# Substitutions in a minibinder against a Bacteroidota protein-tyrosine-phosphatase

Target protein-tyrosine-phosphatase: MNVLFVCLNNLCRSPIAEGILRKMYLEQGIKGKVDSAGFESFHINDAPDPCAIRITSKHGIDISQKKARLFRADDFDTFDHIFVMDIKNMQDVQEVARNEADMKKVDFLYNCIYPGKNISVPNPCSKDEKILDEIFEKLKKSCEVIASKALKINHN

Starting binder: SDKLYDVIVELQKEYVKKGKENGIKVDPKIFNKSPFRKLIFEAQDMVKDDISEKSIRKLVRKMIKKVLKENLSKDDFDELIKLVDN

The two are predicted to dock like this:
């Protein structure tokens, strides 16, 4: 099961989620691609935000080599599921989508833990350590749901 | 291709850096708006063939200048283009 996370700049929320899920795939023997992308061409090839590197490192996850990239139309061919962080990201993905089948792959990340609520993932970078930790735990819980679904596919 | 995206970010950063060094504020967020995103999609179609890096650079400079012209004063635009494109 191939999974893509998208946020606006691909420097914070989506690299964190990518790192978390990739670690779960490795630990659980799940086969699949895990990646992240954004919509800001100015940030292409930038490393993740220092706060994102710090919080993931605190949990044994190294994202320091991630390079920001743009979301592309062919990502709809590569990935089975595309998770957005907020309404703006949903609109940005829809502008790239070629048809309704592409958009069927797209959902809000927090719908994994709050079904049907379309709750946004707050941008943690520029917030205090407690808020960053809280967002990290919700991202982790969302990734646990994704990894659980990926395991069911592999065993079936 | 990957070369197009590398050139896009390289040249954007060059104009922003040269502007900053010369008292011309270029807000990089101007490149995140729909007009520039549409230019990227059009450029992808044009560079699918074996197009030289020199041609890609000319195309991307043209795209960036279009956005800069809409977001800077005439004097700042003319000065910045002279500093970068000479």
């Amino acid at each position: 099961m191939n999974v893509l996370f998208v946020c606006l700049n691909n420097l914070c929320r989506s690299p964190i989620a990518e790192g978390i899920l990739r670690k779960m795939y490795l630990e659980q023997g799940i086969k699949g691609k895990v990646d992240s992308a954004g919509f800001e061409s100015f940030h292409i090839n930038d490393a993740p935000d220092p706060c994102a590197i710090r919080i993931t490192s605190k949990h044994g996850i190294d994202i320091s080599q991630k390079k920001a990239r743009l979301f592309r139309a062919d990502d709809f061919d590569t990935f089975d599921h595309i998770f957005v962080m907020d309404i703006k990201n949903m609109q940005d993905v829809q502008e790239v989508a070629r048809n309704e089948a592409d958009m069927k792959k797209v959902d809000f990340l927090y719908n994994c833990i709050y079904p049907g609520k379309n709750i946004s993932v707050p941008n943690p970078c520029s917030k205090d350590e407690k808020i960053l930790d809280e967002i990290f735990e919700k991202l982790k819980k969302s990734c646990e749901v994704i990894a659980s679904k990926a395991l069911k596919i592999n065993h079936n | 291709s990957d070369k197009l995206y590398d050139v896009i970010v390289e040249l954007q950063k060059e104009y922003v850096k040269k502007g900053k060094e010369n008292g011309i504020k270029v807000d990089p967020k101007i490149f995140n708006k729909s007009p520039f995103r549409k230019l990227i999609f059009e450029a992808q179609d044009m560079v699918k063939d074996d197009i030289s890096e020199k041609s890609i650079r000319k195309l991307v400079r043209k795209m960036i200048k279009k956005v800069l012209k809409e977001n800077l004063s005439k004097d700042d635009f003319d000065e910045l283009i002279k500093l970068v494109d000479n």

All structures and outcomes here were computed, and none was confirmed by experiment.

## Trial 1

After Val9 to Leu and Val16 to Tyr, the binder was predicted to bind more loosely than the starting baseline. Both helix 1 valines had rested on target Phe42, and Val9 also on Ile44. Larger side chains may have crowded this patch, but the variant could not be placed reliably.

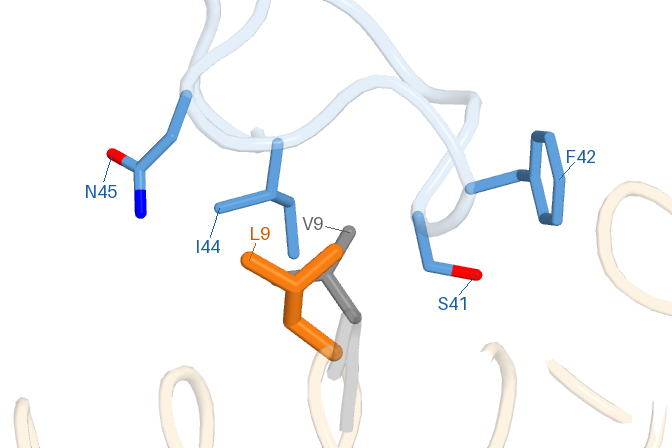
Val9 to Leu near target Ser41, Phe42, Ile44 and Asn45, with the old side chain gray, the new one orange and target residues blue. The close-ups each come from a single predicted structure, whose polar contacts are dashed; the text goes by what most predictions agree on, which may be fewer bonds.

## Trial 2

The binder was changed by Val16 to Ile and Asn32 to Asp, and predicted binding suffered. Asn32, in helix 2, had hydrogen-bonded to target Glu40, which Asp could repel, while Ile added bulk beside target Phe42. The pose was too uncertain to confirm either explanation.

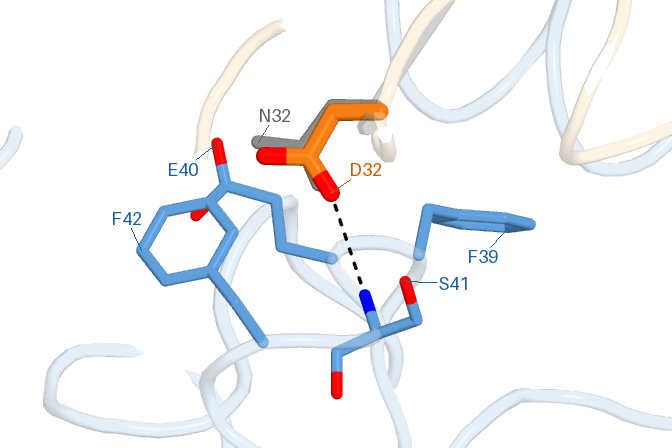
Asn32 to Asp near target Phe39, Glu40, Ser41 and Phe42.

## Trial 3

The Tyr5 to Asp variant's predicted affinity increased, making it the baseline. In helix 1, Tyr5 had lain against target Ile44, Leu70 and Arg72. Asp gave up Leu70 but formed a salt bridge with Arg72, which binder Gln44 now touched too. Pairing that positive charge apparently outweighed losing the ring.

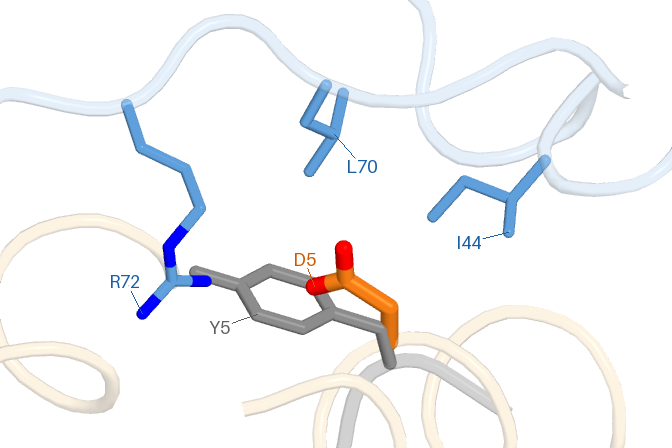
Tyr5 to Asp near target Ile44, Leu70 and Arg72.

## Trial 4

After Asp6 to Asn and Asn32 to Asp, the binder was expected to bind about as before, so neither was kept. Asn6, in helix 1, preserved the hydrogen bond to target Asn45, which needs no charge. Asp32 lost its hydrogen bond to target Glu40 and put two acids together, at no evident net cost.

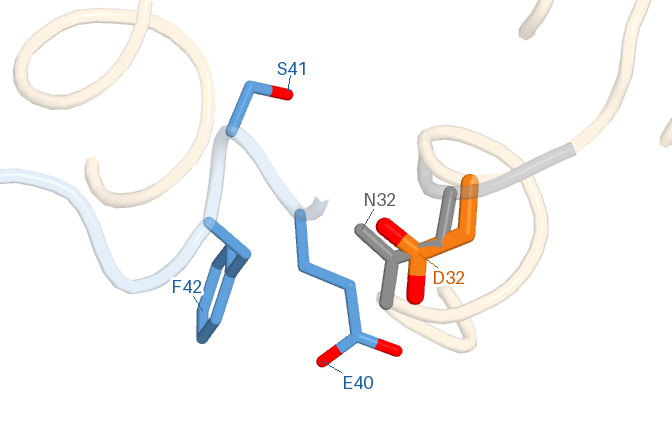
Asn32 to Asp near target Glu40, Ser41 and Phe42.

## Trial 5

Asp6 to Asn was paired with Gln44 to Val, and predicted binding was severely impaired. No dependable pose emerged. Gln44, in helix 3, had leaned on target Arg72, which a short, nonpolar valine might not reach. Since trial 4 tolerated Asn6, valine was the likelier cause, though it was never tested alone.

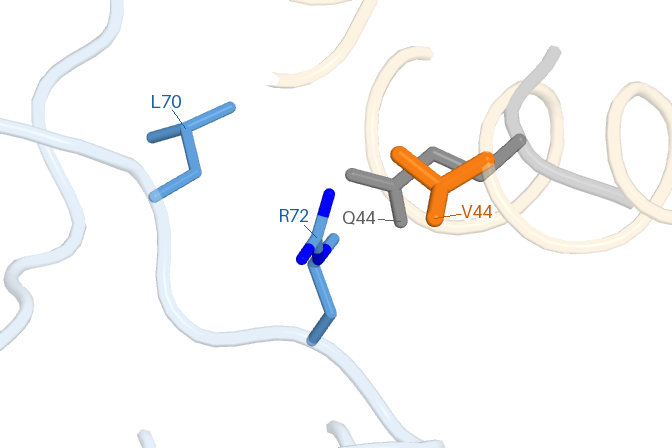
Gln44 to Val near target Leu70 and Arg72.

## Trial 6

The Val16 to Ala variant's predicted affinity decreased. Valine had sat against target Phe42, whereas alanine only grazed it. Removing two methyl groups probably left the aromatic ring less well covered.

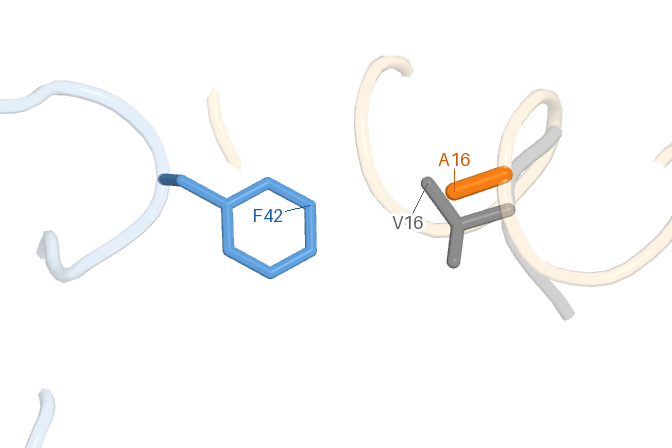
Val16 to Ala near target Phe42.

## Trial 7

After Asn32 to His and Gln44 to Arg, the binder was predicted to bind tighter and became the baseline. His32 traded the hydrogen bond to target Glu40 for one to the Phe42 backbone, and its ring lay against both residues. Arg44 still touched target Arg72 despite their shared charge. Histidine's contacts offered the easier explanation, but the substitutions were not separated.

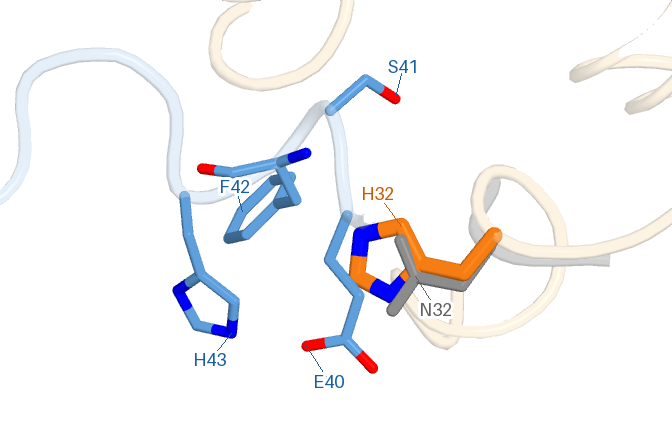
Asn32 to His near target Glu40, Ser41, Phe42 and His43.

## Trial 8

The binder was changed by Ser34 to Arg, which enhanced predicted binding and was kept. Ser34, in helix 3, had no consistent partner, while the longer arginine reached target Glu95 and formed a salt bridge, the probable source of the gain. An unfavorable approach between binder Arg37 and target Lys88 also vanished, though it later returned.

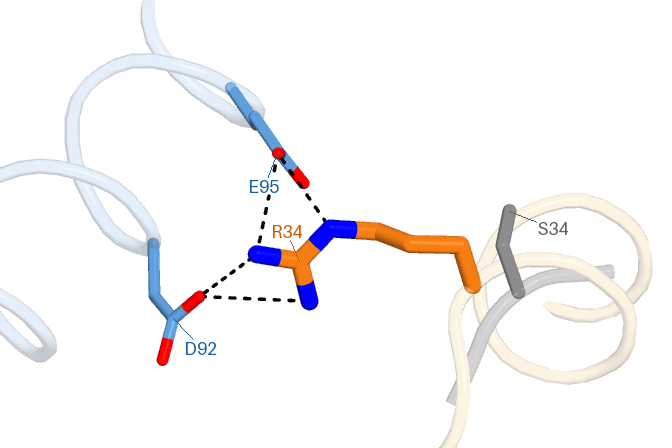
Ser34 to Arg near target Asp92 and Glu95.

## Trial 9

The variant with Val9 to Gly and Gln12 to Leu rose in predicted affinity and became the baseline. Gly9 gave up valine's packing on target Phe42 and Ile44. Leu12 stayed against target Ser41 and Phe42, without glutamine's hydrogen bonds.

Nearby, binder Ile8 met target Ile44, and binder Lys13 hydrogen-bonded to the target backbone at Phe42 and Ile44. Binder His32 and Ile40 lost packing on target Phe42 and Leu70, respectively. Helix 1 may have settled more snugly against this loop and its neighboring helix, though neither substitution could be credited alone.

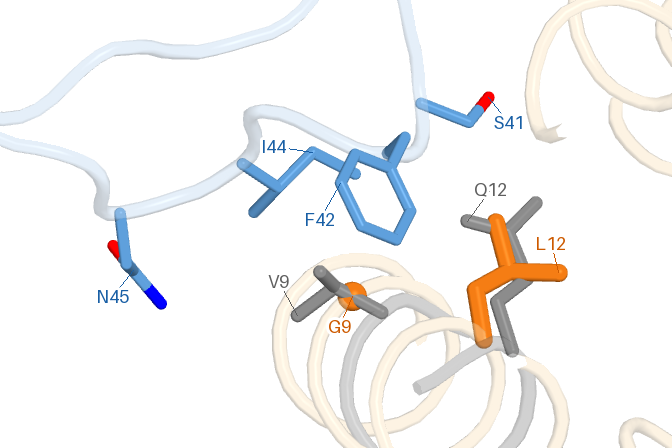
Gln12 to Leu and Val9 to Gly near target Ser41, Phe42, Ile44 and Asn45.

## Trial 10

After Arg37 to Trp, the binder was expected to bind more loosely. In helix 3, Arg37 had packed against target Phe39 and formed a salt bridge with Asp92, despite nearby Lys88. Tryptophan touched Phe39 and Asp92 but had no charge, suggesting that the bridge was worth more than relief from Lys88.

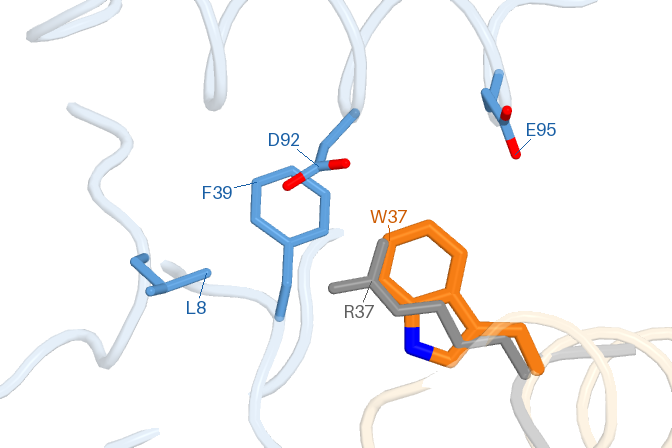
Arg37 to Trp near target Leu8, Phe39, Asp92 and Glu95.

## Trial 11

The binder received Asp6 to Thr and Pro28 to Ala, and predicted binding was impaired. Thr6 lost the hydrogen bond to target Asn45, while Ala28, in helix 2, still touched target Phe42. The missing bond was the visible cost, but losing proline's rigidity may also have mattered.

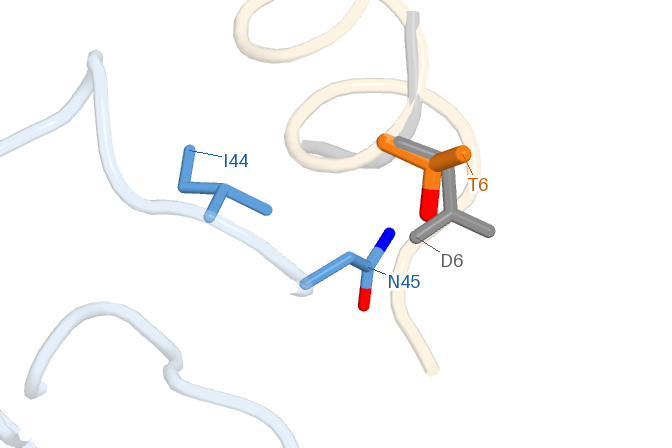
Asp6 to Thr near target Ile44 and Asn45.

## Trial 12

The variant with Phe36 to Leu and Arg37 to Met dropped sharply in predicted affinity. Position 36, in helix 3, only brushed target Ser41 either way. Met37 left target Phe39 and Asp92 for Leu70. Binder His32 also lost its hydrogen bonds to the target backbone at Ser41 and Phe42, suggesting a wider disturbance.

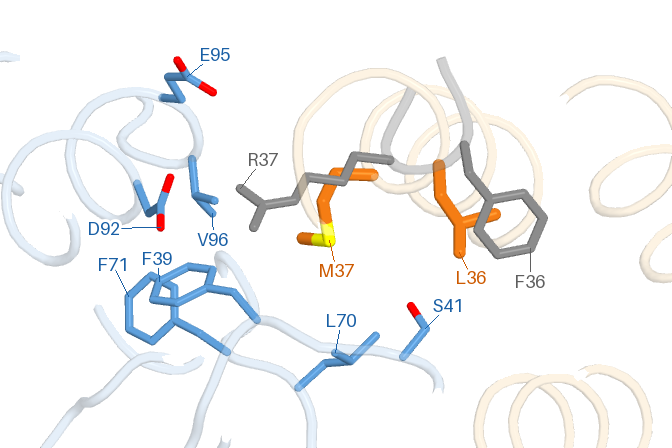
Arg37 to Met and Phe36 to Leu near target Phe39, Ser41, Leu70, Phe71, Asp92, Glu95 and Val96.

## Trial 13

After His32 to Tyr and Ile40 to Ser, the binder was predicted to bind far more loosely. Tyr32 covered target Glu40, Ser41 and Phe42 but made neither of histidine's backbone hydrogen bonds. Ser40, in helix 3, lost isoleucine's faint contacts with target Ser41 and Leu70. The missing bonds plausibly mattered, although serine could also have weakened the binder's own packing.

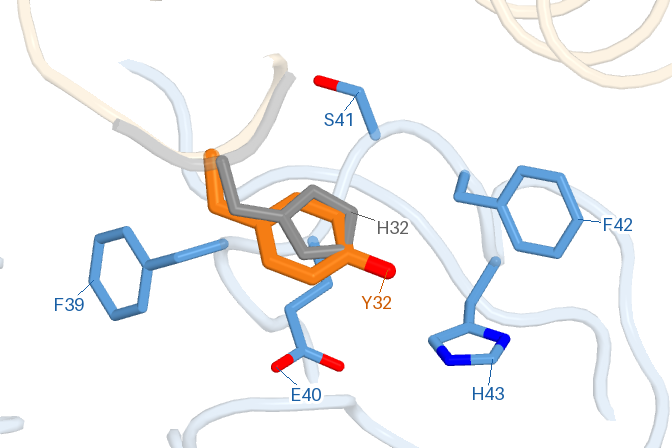
His32 to Tyr near target Phe39, Glu40, Ser41, Phe42 and His43.

## Trial 14

The binder was changed by Arg37 to Asp, and predicted binding was greatly impaired. Asp37 found no lasting partner, and binder His32 again lost its backbone hydrogen bonds. A short acid could neither replace arginine's reach to target Phe39 nor pair with Asp92, and was probably repelled by the latter.

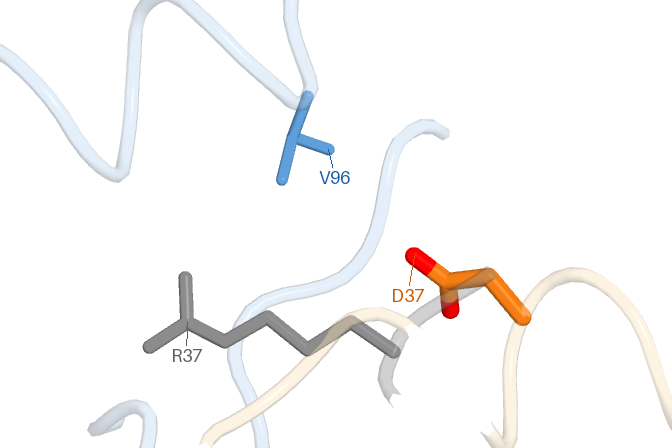
Arg37 to Asp with target Val96, the old binder superimposed on the new pose.

## Trial 15

The variant with Leu12 to Val and Val16 to Ile fell in predicted affinity. Both positions kept their target partners, Ser41 and Phe42 for the first and Phe42 for the second. However, binder His32 lost its backbone hydrogen bonds, while the backbone of binder Phe31 bonded to target Ser41 instead. Reshaping the packing around Phe42 seemingly shifted helix 2.

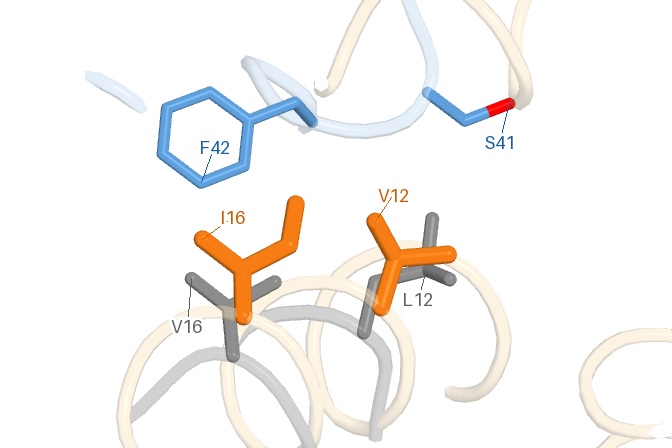
Leu12 to Val and Val16 to Ile near target Ser41 and Phe42.

## Trial 16

After Val16 to Leu, the binder was expected to bind much more loosely. Leucine still touched target Phe42, but the same exchange of hydrogen bonds from binder His32 to Phe31 occurred. With alanine also unfavorable, position 16 appeared to need valine's size and shape.

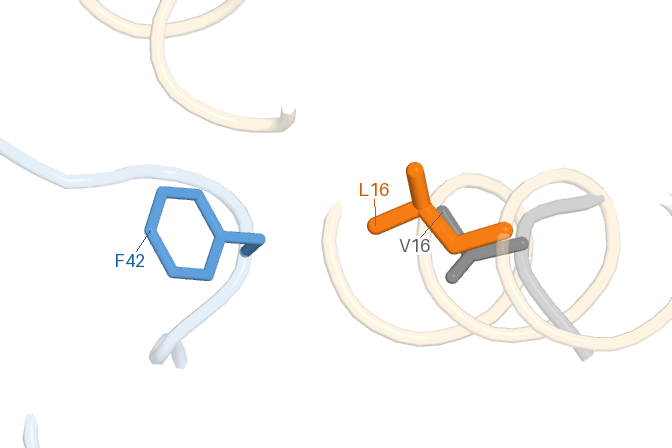
Val16 to Leu near target Phe42.

## The best design and what the target wants

The best design came from trial 9 and carried Tyr5 to Asp, Val9 to Gly, Gln12 to Leu, Asn32 to His, Ser34 to Arg and Gln44 to Arg. Its predicted binding was far stronger than the starting binder's, with a confidently modelled interface.

Final binder: SDKLDDVIGELLKEYVKKGKENGIKVDPKIFHKRPFRKLIFEARDMVKDDISEKSIRKLVRKMIKKVLKENLSKDDFDELIKLVDN

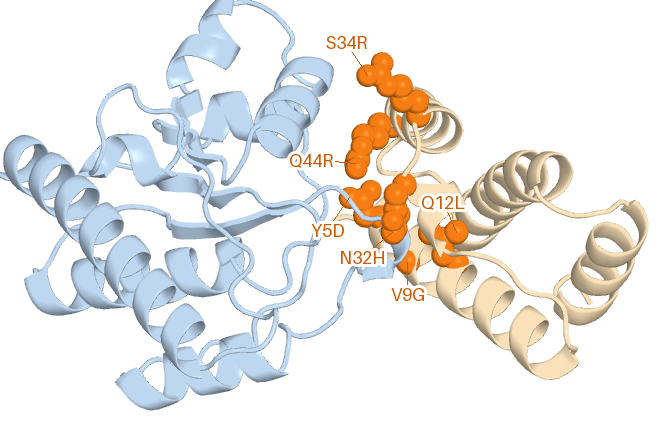
The final complex, with the target pale blue, the binder pale orange and side chains differing from the start as orange spheres.

The predictions favored closely fitted nonpolar groups around target Phe42 and Ile44, supplied by binder Ile8, Leu12, Val16 and Pro28, with Gly9 accompanying Leu12. They also favored hydrogen bonds to the target backbone from binder His32 and Lys13, and Asp or Asn at binder position 6 to bond with target Asn45.

Around that center, the models favored complementary charges: binder Arg34 with target Glu95, Arg37 with Asp92, Lys13 with Asp46, and Asp2 with Arg72. Binder Asp5 helped when introduced, though its salt bridge did not persist in the final model, and Arg44 was accommodated beside target Arg72.

The predictions argued against shrinking or enlarging binder Val16, replacing Arg37 with a neutral or acidic residue, and any substitution that cost His32 its hydrogen bonds to the target backbone.